Side-chain recognition of the Sigma D regulator by a minibinder

The target was the Sigma D regulator of Gammaproteobacteria, a protein that sequesters the main sigma factor of RNA polymerase.

Target sequence: MLENCKNAQERWGGVSQIIDRWLHSRQLLLVSFCHLSEKKEIADGDKEAEAGVRTLCQQLVDYISAGHFEIYDQLIQEGQAFGDAEGLQQAKSLYREIDATTDIAVDFNDKYQETDDLESLSKDLSELGVALETRFAAEDRMIDTLHTAHKNQLA

Starting binder, 86 residues: MSDFDDRYYLSYAFEDARDGGSDDDDDAEEVQAYFRRRLSNQFEFFDDFDDEVARLIDDFFKSEGSSATLEDLLRFYIRLRRLRRA

Co-folded model of the target and the binder:
């Protein structure tokens, strides 16, 4: 296990490192999401909740933008370089799933990035959570198909 | 320039865009070229890149210039995807 992790880092240091940094940002996003979701009551003027939702919105935009404009493009280029037609076809289906959840995430950000009205926040966080779960599963499958499989192939 | 260098430029350009644009005019052109290419690639991957998409991407960067943030870019992307799905 440790020897295999070390060898993978050496072979795929640049690409694997970029993915690892991105997945770390996913963890920070999830911490912020869970903190807000665990609040039982959000009263008008709750400055902690207002600040928390602003932080969540910023992390959400950062994570999703890195996905669309860096990570997915990198994975697709890798699949093309290896001539992996089956993996690229699966990636199209996964990308469509991801894209649908982007709509939900952007709508959440548009609603909450500059508002003091948190009346709907618990409901909207629940909807966002379902979308994020779907998104992360699709992203993980895309990484496995287009990056992890090819890294092992070069080994 | 090698394909490996292009990949590291992409990561560098993305980090500059996170700060709400670039402080340097040369960096701003590089960031804009990076995101223009990435937007085009996404529509090409879905076989949905035509003259209308090219024109709309061009218009976005003409109007927003170097002041575009990641948030602006993401909103534009989603608006364009919604338009193409309709």
């Amino acid at each position: 296990m440790l020897e295999n992790c070390k060898n993978a880092q050496e072979r795929w240091g640049g690409v694997s490192q970029i993915i690892d940094r991105w997945l770390h940002s996913r963890q920070l996003l999830l911490v912020s999401f869970c903190h807000l979701s665990e609040k039982k009551e959000i009263a008008d003027g709750d400055k902690e909740a207002e600040a928390g939702v602003r932080t969540l919105c910023q992390q959400l935009v950062d994570y999703i933008s890195a996905g669309h404009f860096e990570i997915y493009d990198q994975l697709i280029q890798e699949g093309q370089a290896f001539g992996d037609a089956e993996g690229l076809q699966q990636a199209k289906s996964l990308y469509r799933e991801i894209d649908a959840t982007t709509d939900i995430a952007v709508d959440f950000n548009d609603k909450y990035q500059e508002t003091d009205d948190l009346e709907s926040l618990s409901k909207d966080l629940s909807e966002l959570g379902v979308a994020l779960e779907t998104r992360f599963a699709a992203e993980d499958r895309m990484i496995d198909t287009l990056h992890t499989a090819h890294k092992n192939q070069l080994a | 320039m090698s394909d490996f260098d292009d990949r590291y430029y992409l990561s560098y350009a993305f980090e500059d865009a996170r700060d709400g644009g670039s402080d340097d005019d040369d960096d701003a052109e590089e960031v804009q070229a990076y995101f223009r290419r990435r937007l085009s690639n996404q529509f090409e991957f879905f076989d949905d890149f035509d003259d209308e998409v090219a024109r709309l991407i061009d218009d976005f960067f003409k109007s927003e210039g170097s002041s575009a943030t990641l948030e602006d870019l993401l909103r534009f992307y989603i608006r364009l995807r919604r338009l193409r799905r309709a």

The site lay across the target's helices, where nonpolar and aromatic residues such as Val61, Phe69, Tyr95 and Val106 mingled with the acids Asp73, Asp99, Asp103 and Asp110. The binder met it chiefly through its third and fifth helices. All structures and outcomes were computed, and none was tested by experiment. Each mutant carried one substitution in the running best, which at first was the starting binder.

Mutant 1. L74Y replaced a leucine in the binder's fifth helix that rested against target Val61, Ile64 and Val106. Set against the running best, the variant was predicted to be inferior in binding, and it was discarded. The tyrosine kept those neighbors and added target Ser65. Binder Arg85 gained a salt bridge to target Asp99, but binder Tyr77 lost its hydrogen bond to that acid and binder Phe46 left target Arg96. The bulkier ring may have fitted this aliphatic patch only by shifting the interface.

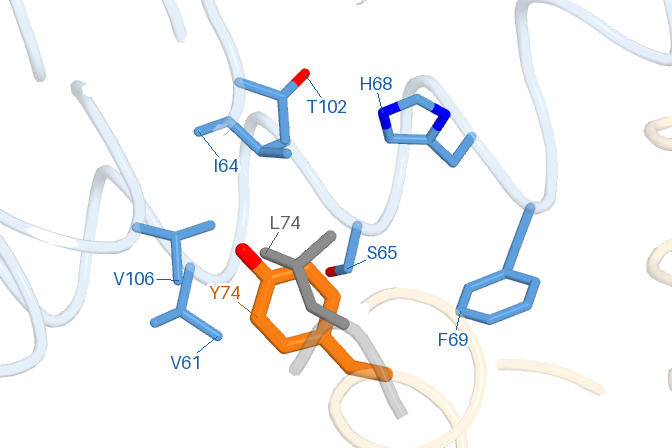
L74Y with target Val61, Ile64, Ser65 and Val106, the old side chain in gray, the new in orange and target residues in blue. Throughout, dashed lines are the polar contacts of just the one model drawn; some don't hold up in repeat predictions, and the text doesn't count them.

Mutant 2. E71T shortened a fifth-helix glutamate that lay against target Val61 and hydrogen-bonded to Asn109. The substitution was predicted to make the binder neither tighter nor looser than the running best, and it was not kept. Threonine only grazed target Val61, Asn109 and Asp110, which suggested that the glutamate's contacts had contributed little.

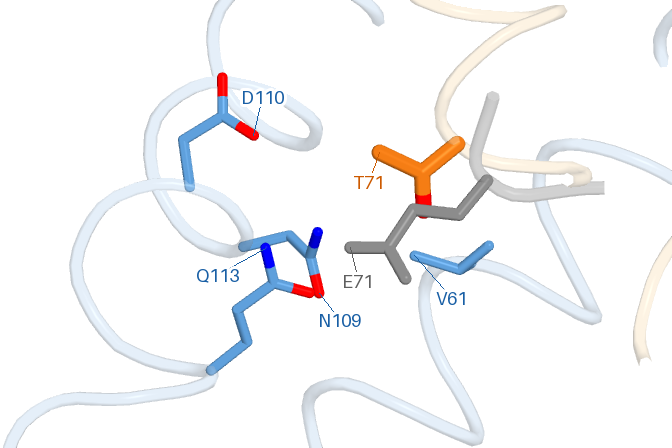
E71T with target Val61, Asn109 and Asp110.

Mutant 3. Y8D put an acid in place of a binder loop tyrosine that had no lasting contact with the target. The modelled effect was that binding became neither stronger nor weaker, so the running best stood. The aspartate came near the like-charged target Asp62, but a mobile, solvated loop could plausibly soften that repulsion.

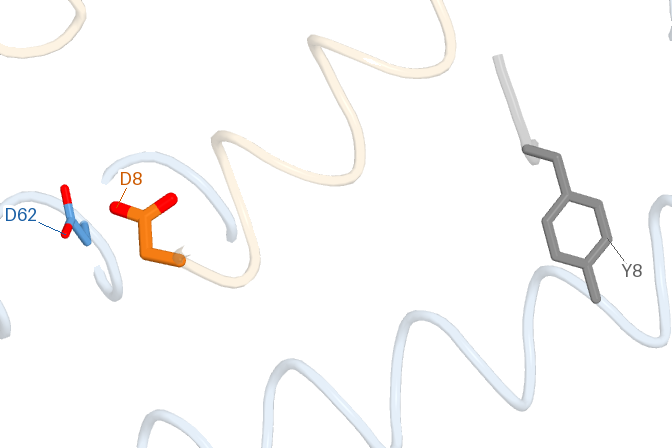
Y8D near target Asp62, with the old binder laid onto the new pose.

Mutant 4. L73Y introduced an aromatic ring where a fifth-helix leucine had touched target Phe69. The result was predicted to be a better binder, and it became the running best. Tyrosine still lay against Phe69, perhaps giving it a broader surface to rest on. Elsewhere, binder Tyr34 gained a hydrogen bond to target Glu70, and binder Asp5 gained a salt bridge and a backbone hydrogen bond with target Arg21, so the benefit may have been partly indirect.

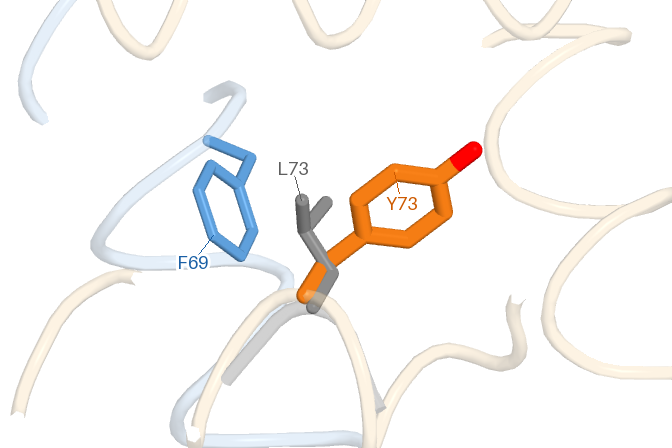
L73Y with target Phe69.

Mutant 5. R75H exchanged a fifth-helix arginine that formed a salt bridge with target Asp110. Its predicted binding was indistinguishable from that of the running best, and arginine stayed. Histidine hydrogen-bonded to Asp110 and leaned on both that residue and target Val106, which may have compensated for the ion pair. The backbone hydrogen bond between binder Asp5 and target Arg21 disappeared.

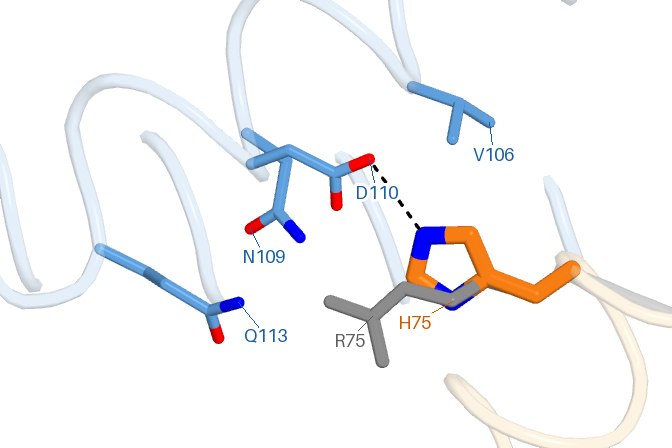
R75H with target Val106 and Asp110.

Mutant 6. R7Y altered an arginine in the binder's first helix that had no persistent partner on the target. As modelled, it left the binder no tighter or looser than the running best, and it was set aside. The tyrosine touched target Gly14 and Ile18 and hydrogen-bonded to the Gly14 backbone, while binder Asp5 lost its hold on target Arg21. One peripheral attachment seemed to have been traded for another.

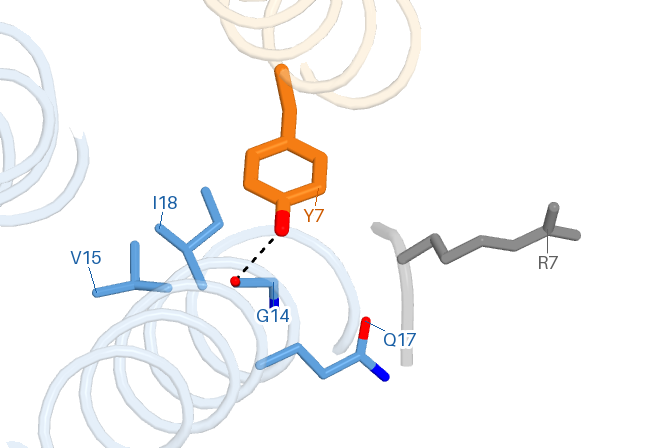
R7Y with target Gly14 and Ile18, the old binder laid onto the new pose.

Mutant 7. Q42Y replaced a third-helix glutamine that lay against target Tyr95 and hydrogen-bonded both to it and to the backbone of target His68. The predicted effect was stronger binding, and this mutant, which also carried L73Y, became the running best. The new ring rested on Tyr95 and hydrogen-bonded to target Asp99, while binder Tyr77 gained a hydrogen bond to His68. Tyrosine probably suited the spot by offering a ring to the aromatic neighbor and a hydroxyl to the acid. The gain came despite lost links from binder Asp5 to target Arg21 and from binder Arg82 to target Asp107.

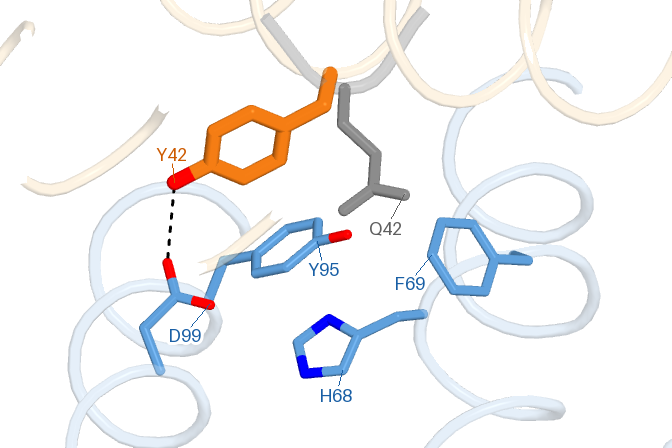
Q42Y with target His68, Tyr95 and Asp99.

Mutant 8. E71R reversed the charge of the binder glutamate beside target Val61 and Asn109. The mutant was likely on par with the running best and was not adopted. Arginine kept the Val61 contact and hydrogen-bonded to target Gln113 instead of Asn109, and binder Leu74 regained contact with Val61. The sign of the charge appeared to matter little here.

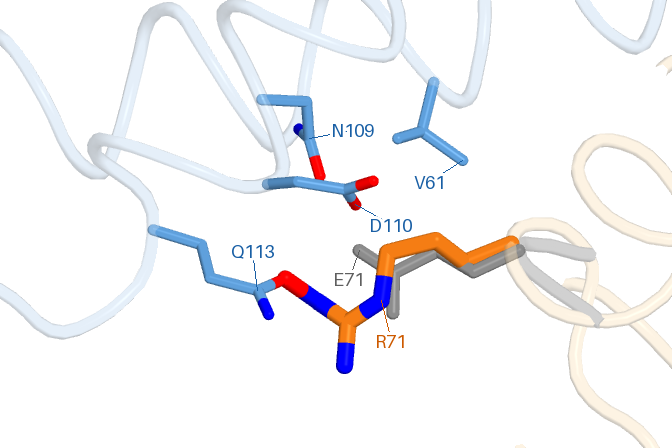
E71R with target Val61, Asn109 and Gln113.

Mutant 9. D3T removed a charge from the binder's first helix, at a residue with no regular target contact. Compared with the running best, its computed binding was indistinguishable, and it was dropped. Threonine found no partner either, as expected of a position outside the interface.

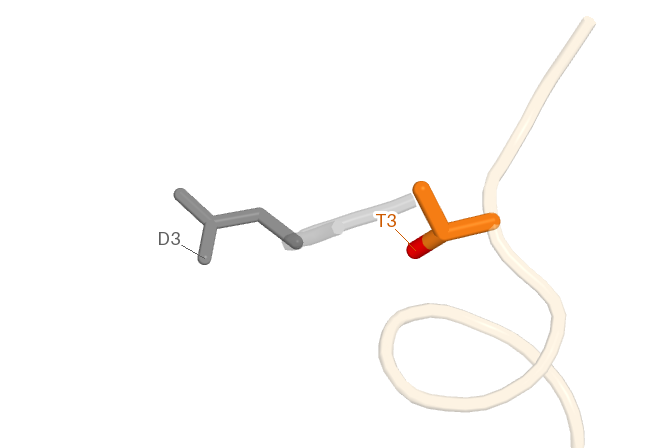
D3T, with the old binder laid onto the new pose and no target residue close enough to draw.

Mutant 10. L10F enlarged a binder loop leucine that touched target Glu70. It was predicted to make the binder neither tighter nor looser, leaving the running best unchanged. Phenylalanine reached target Ile18, Trp22 and Ala66 as well as Glu70, and binder Tyr8 engaged target Gln17. However, binder Arg18 came close to target Arg21, and repulsion between them may have offset the added packing.

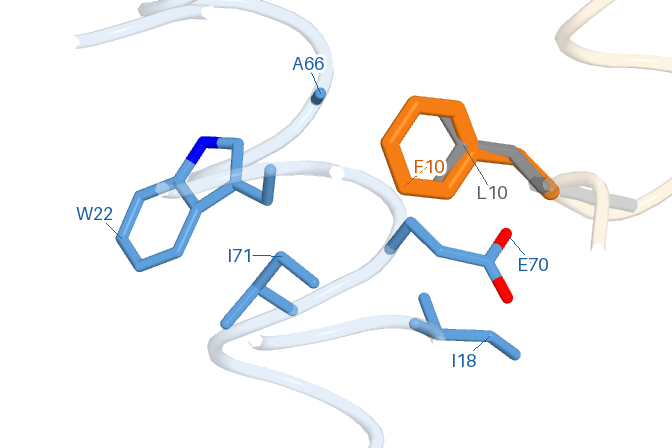
L10F with target Ile18, Trp22, Ala66 and Glu70.

Mutant 11. I78V trimmed a fifth-helix isoleucine that sat against target Thr102 and Val106. Binding was predicted to become neither stronger nor weaker, and isoleucine was retained. Valine made only glancing contact with target Thr102, Asp103 and Val106, while binder Tyr42 settled against target Asp99. Close packing at position 78 thus seemed dispensable.

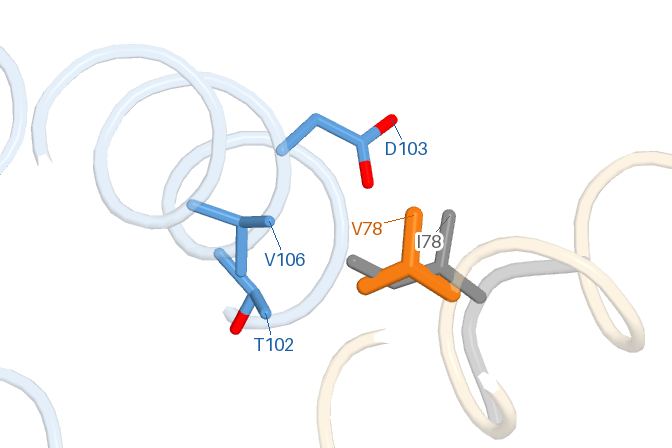
I78V with target Thr102, Asp103 and Val106.

Mutant 12. E71I placed a nonpolar side chain where the binder's glutamate had touched target Val61 and hydrogen-bonded to Asn109. This was modelled as a binder on par with the running best, and it was not carried forward. Isoleucine nestled against target Val61 and Val106, but the extra nonpolar contact brought no evident advantage, perhaps because the position lay at the rim of the site.

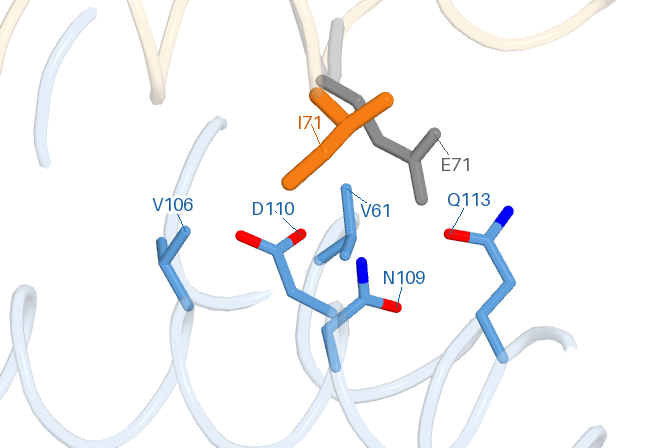
E71I with target Val61, Val106 and Asn109.

Mutant 13. E71K substituted lysine for the same binder glutamate, the neighbor of target Val61 and Asn109. In predicted binding the variant could not be told from the running best, so glutamate remained. Lysine formed a salt bridge with target Asp110 and hydrogen bonds to Asn109 and Gln113. Such exposed polar contacts probably gained little over contact with water, consistent with the similar showing of threonine, arginine and isoleucine.

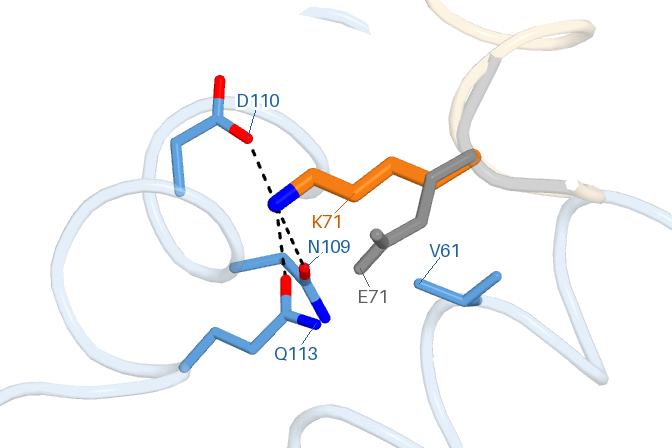
E71K with target Asn109, Asp110 and Gln113.

Mutant 14. F45V shrank a third-helix phenylalanine that lay among target Ile76, Leu88, Ala91, Lys92 and Tyr95 and made a backbone hydrogen bond with Lys92. The substitution was predicted to make the binder far looser than the running best, and it was rejected. Valine reached only Tyr95. Binder Phe46 also lost target Lys92, and binder Tyr77 lost its hydrogen bond to target His68, although binder Arg82 regained target Asp107. The phenyl ring had apparently filled a hydrophobic pocket and steadied the contacts around it.

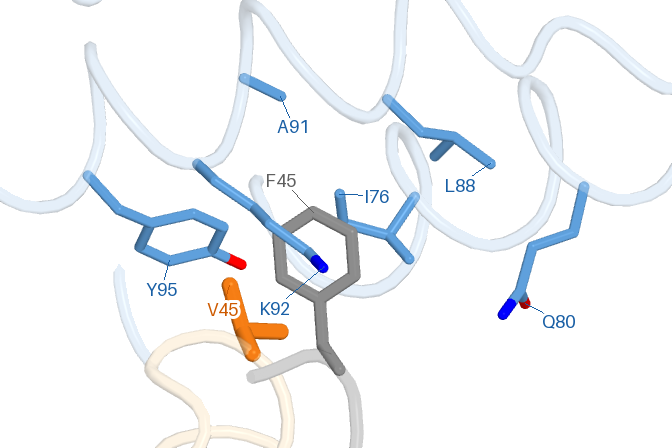
F45V with target Ile76, Leu88, Ala91, Lys92 and Tyr95.

Mutant 15. F46L changed the adjacent binder phenylalanine, which lay against target Lys92, Tyr95 and Arg96. The predicted effect was weaker binding, and phenylalanine was kept. Leucine preserved the Lys92 and Tyr95 contacts but lost Arg96. An aromatic face can pack along basic side chains and attract their charge, which may explain the preference. Added salt bridges from binder Arg82 and Arg85 to target Asp107 and Asp103, respectively, did not make up the loss.

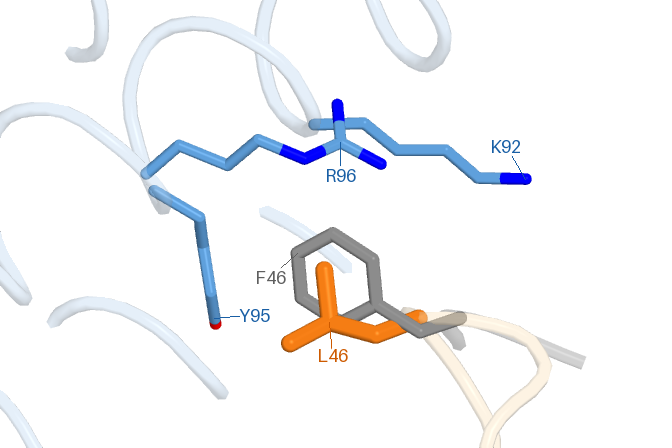
F46L with target Lys92, Tyr95 and Arg96.

Mutant 16. R82Y replaced a fifth-helix arginine that was paired with target Asp103. The mutant was likely on par with the running best and was not taken up. Tyrosine hydrogen-bonded to the same aspartate, suggesting that a neutral donor could stand in for the salt bridge.

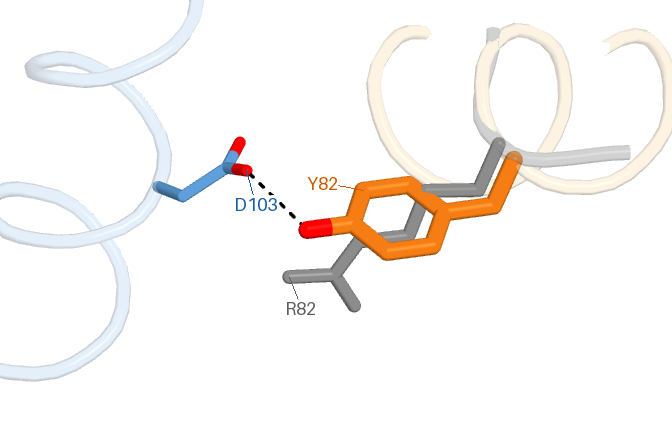
R82Y with target Asp103.

The best design overall was mutant 7, combining L73Y and Q42Y. It was predicted to bind far better than the starting binder, and its interface was modelled with confidence.

Final binder sequence: MSDFDDRYYLSYAFEDARDGGSDDDDDAEEVQAYFRRRLSNYFEFFDDFDDEVARLIDDFFKSEGSSATLEDYLRFYIRLRRLRRA

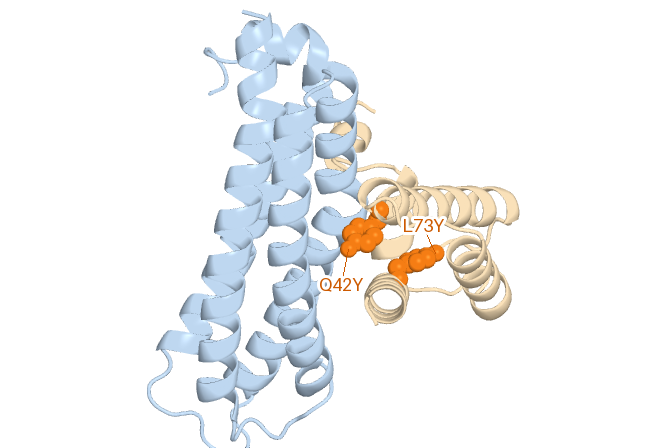
The final complex, with the target in pale blue, the binder in pale orange and the side chains that differ from the start as orange spheres.

The predictions favored an interface carried by aromatic side chains. Binder position 45 called for a large hydrophobic ring in the pocket around target Ile76, Leu88 and Tyr95, and position 46 for a ring against target Lys92 and Arg96. Tyrosine was preferred at binder position 42, between target Tyr95 and Asp99, and at position 73, where it joined binder Phe14, Tyr34, Phe35 and Leu39 around target Phe69. Binder position 74, beside target Ile64, favored leucine over the bulkier tyrosine.

Binder positions 75 and 82, facing target acids, accepted either arginine or the hydrogen-bonding ring tried at each. Positions 3, 7, 8, 10, 71 and 78 tolerated the substitutions tried without benefiting. The predictions argued against shrinking binder Phe45 or Phe46, crowding position 74, and relying on peripheral salt bridges to replace lost aromatic packing.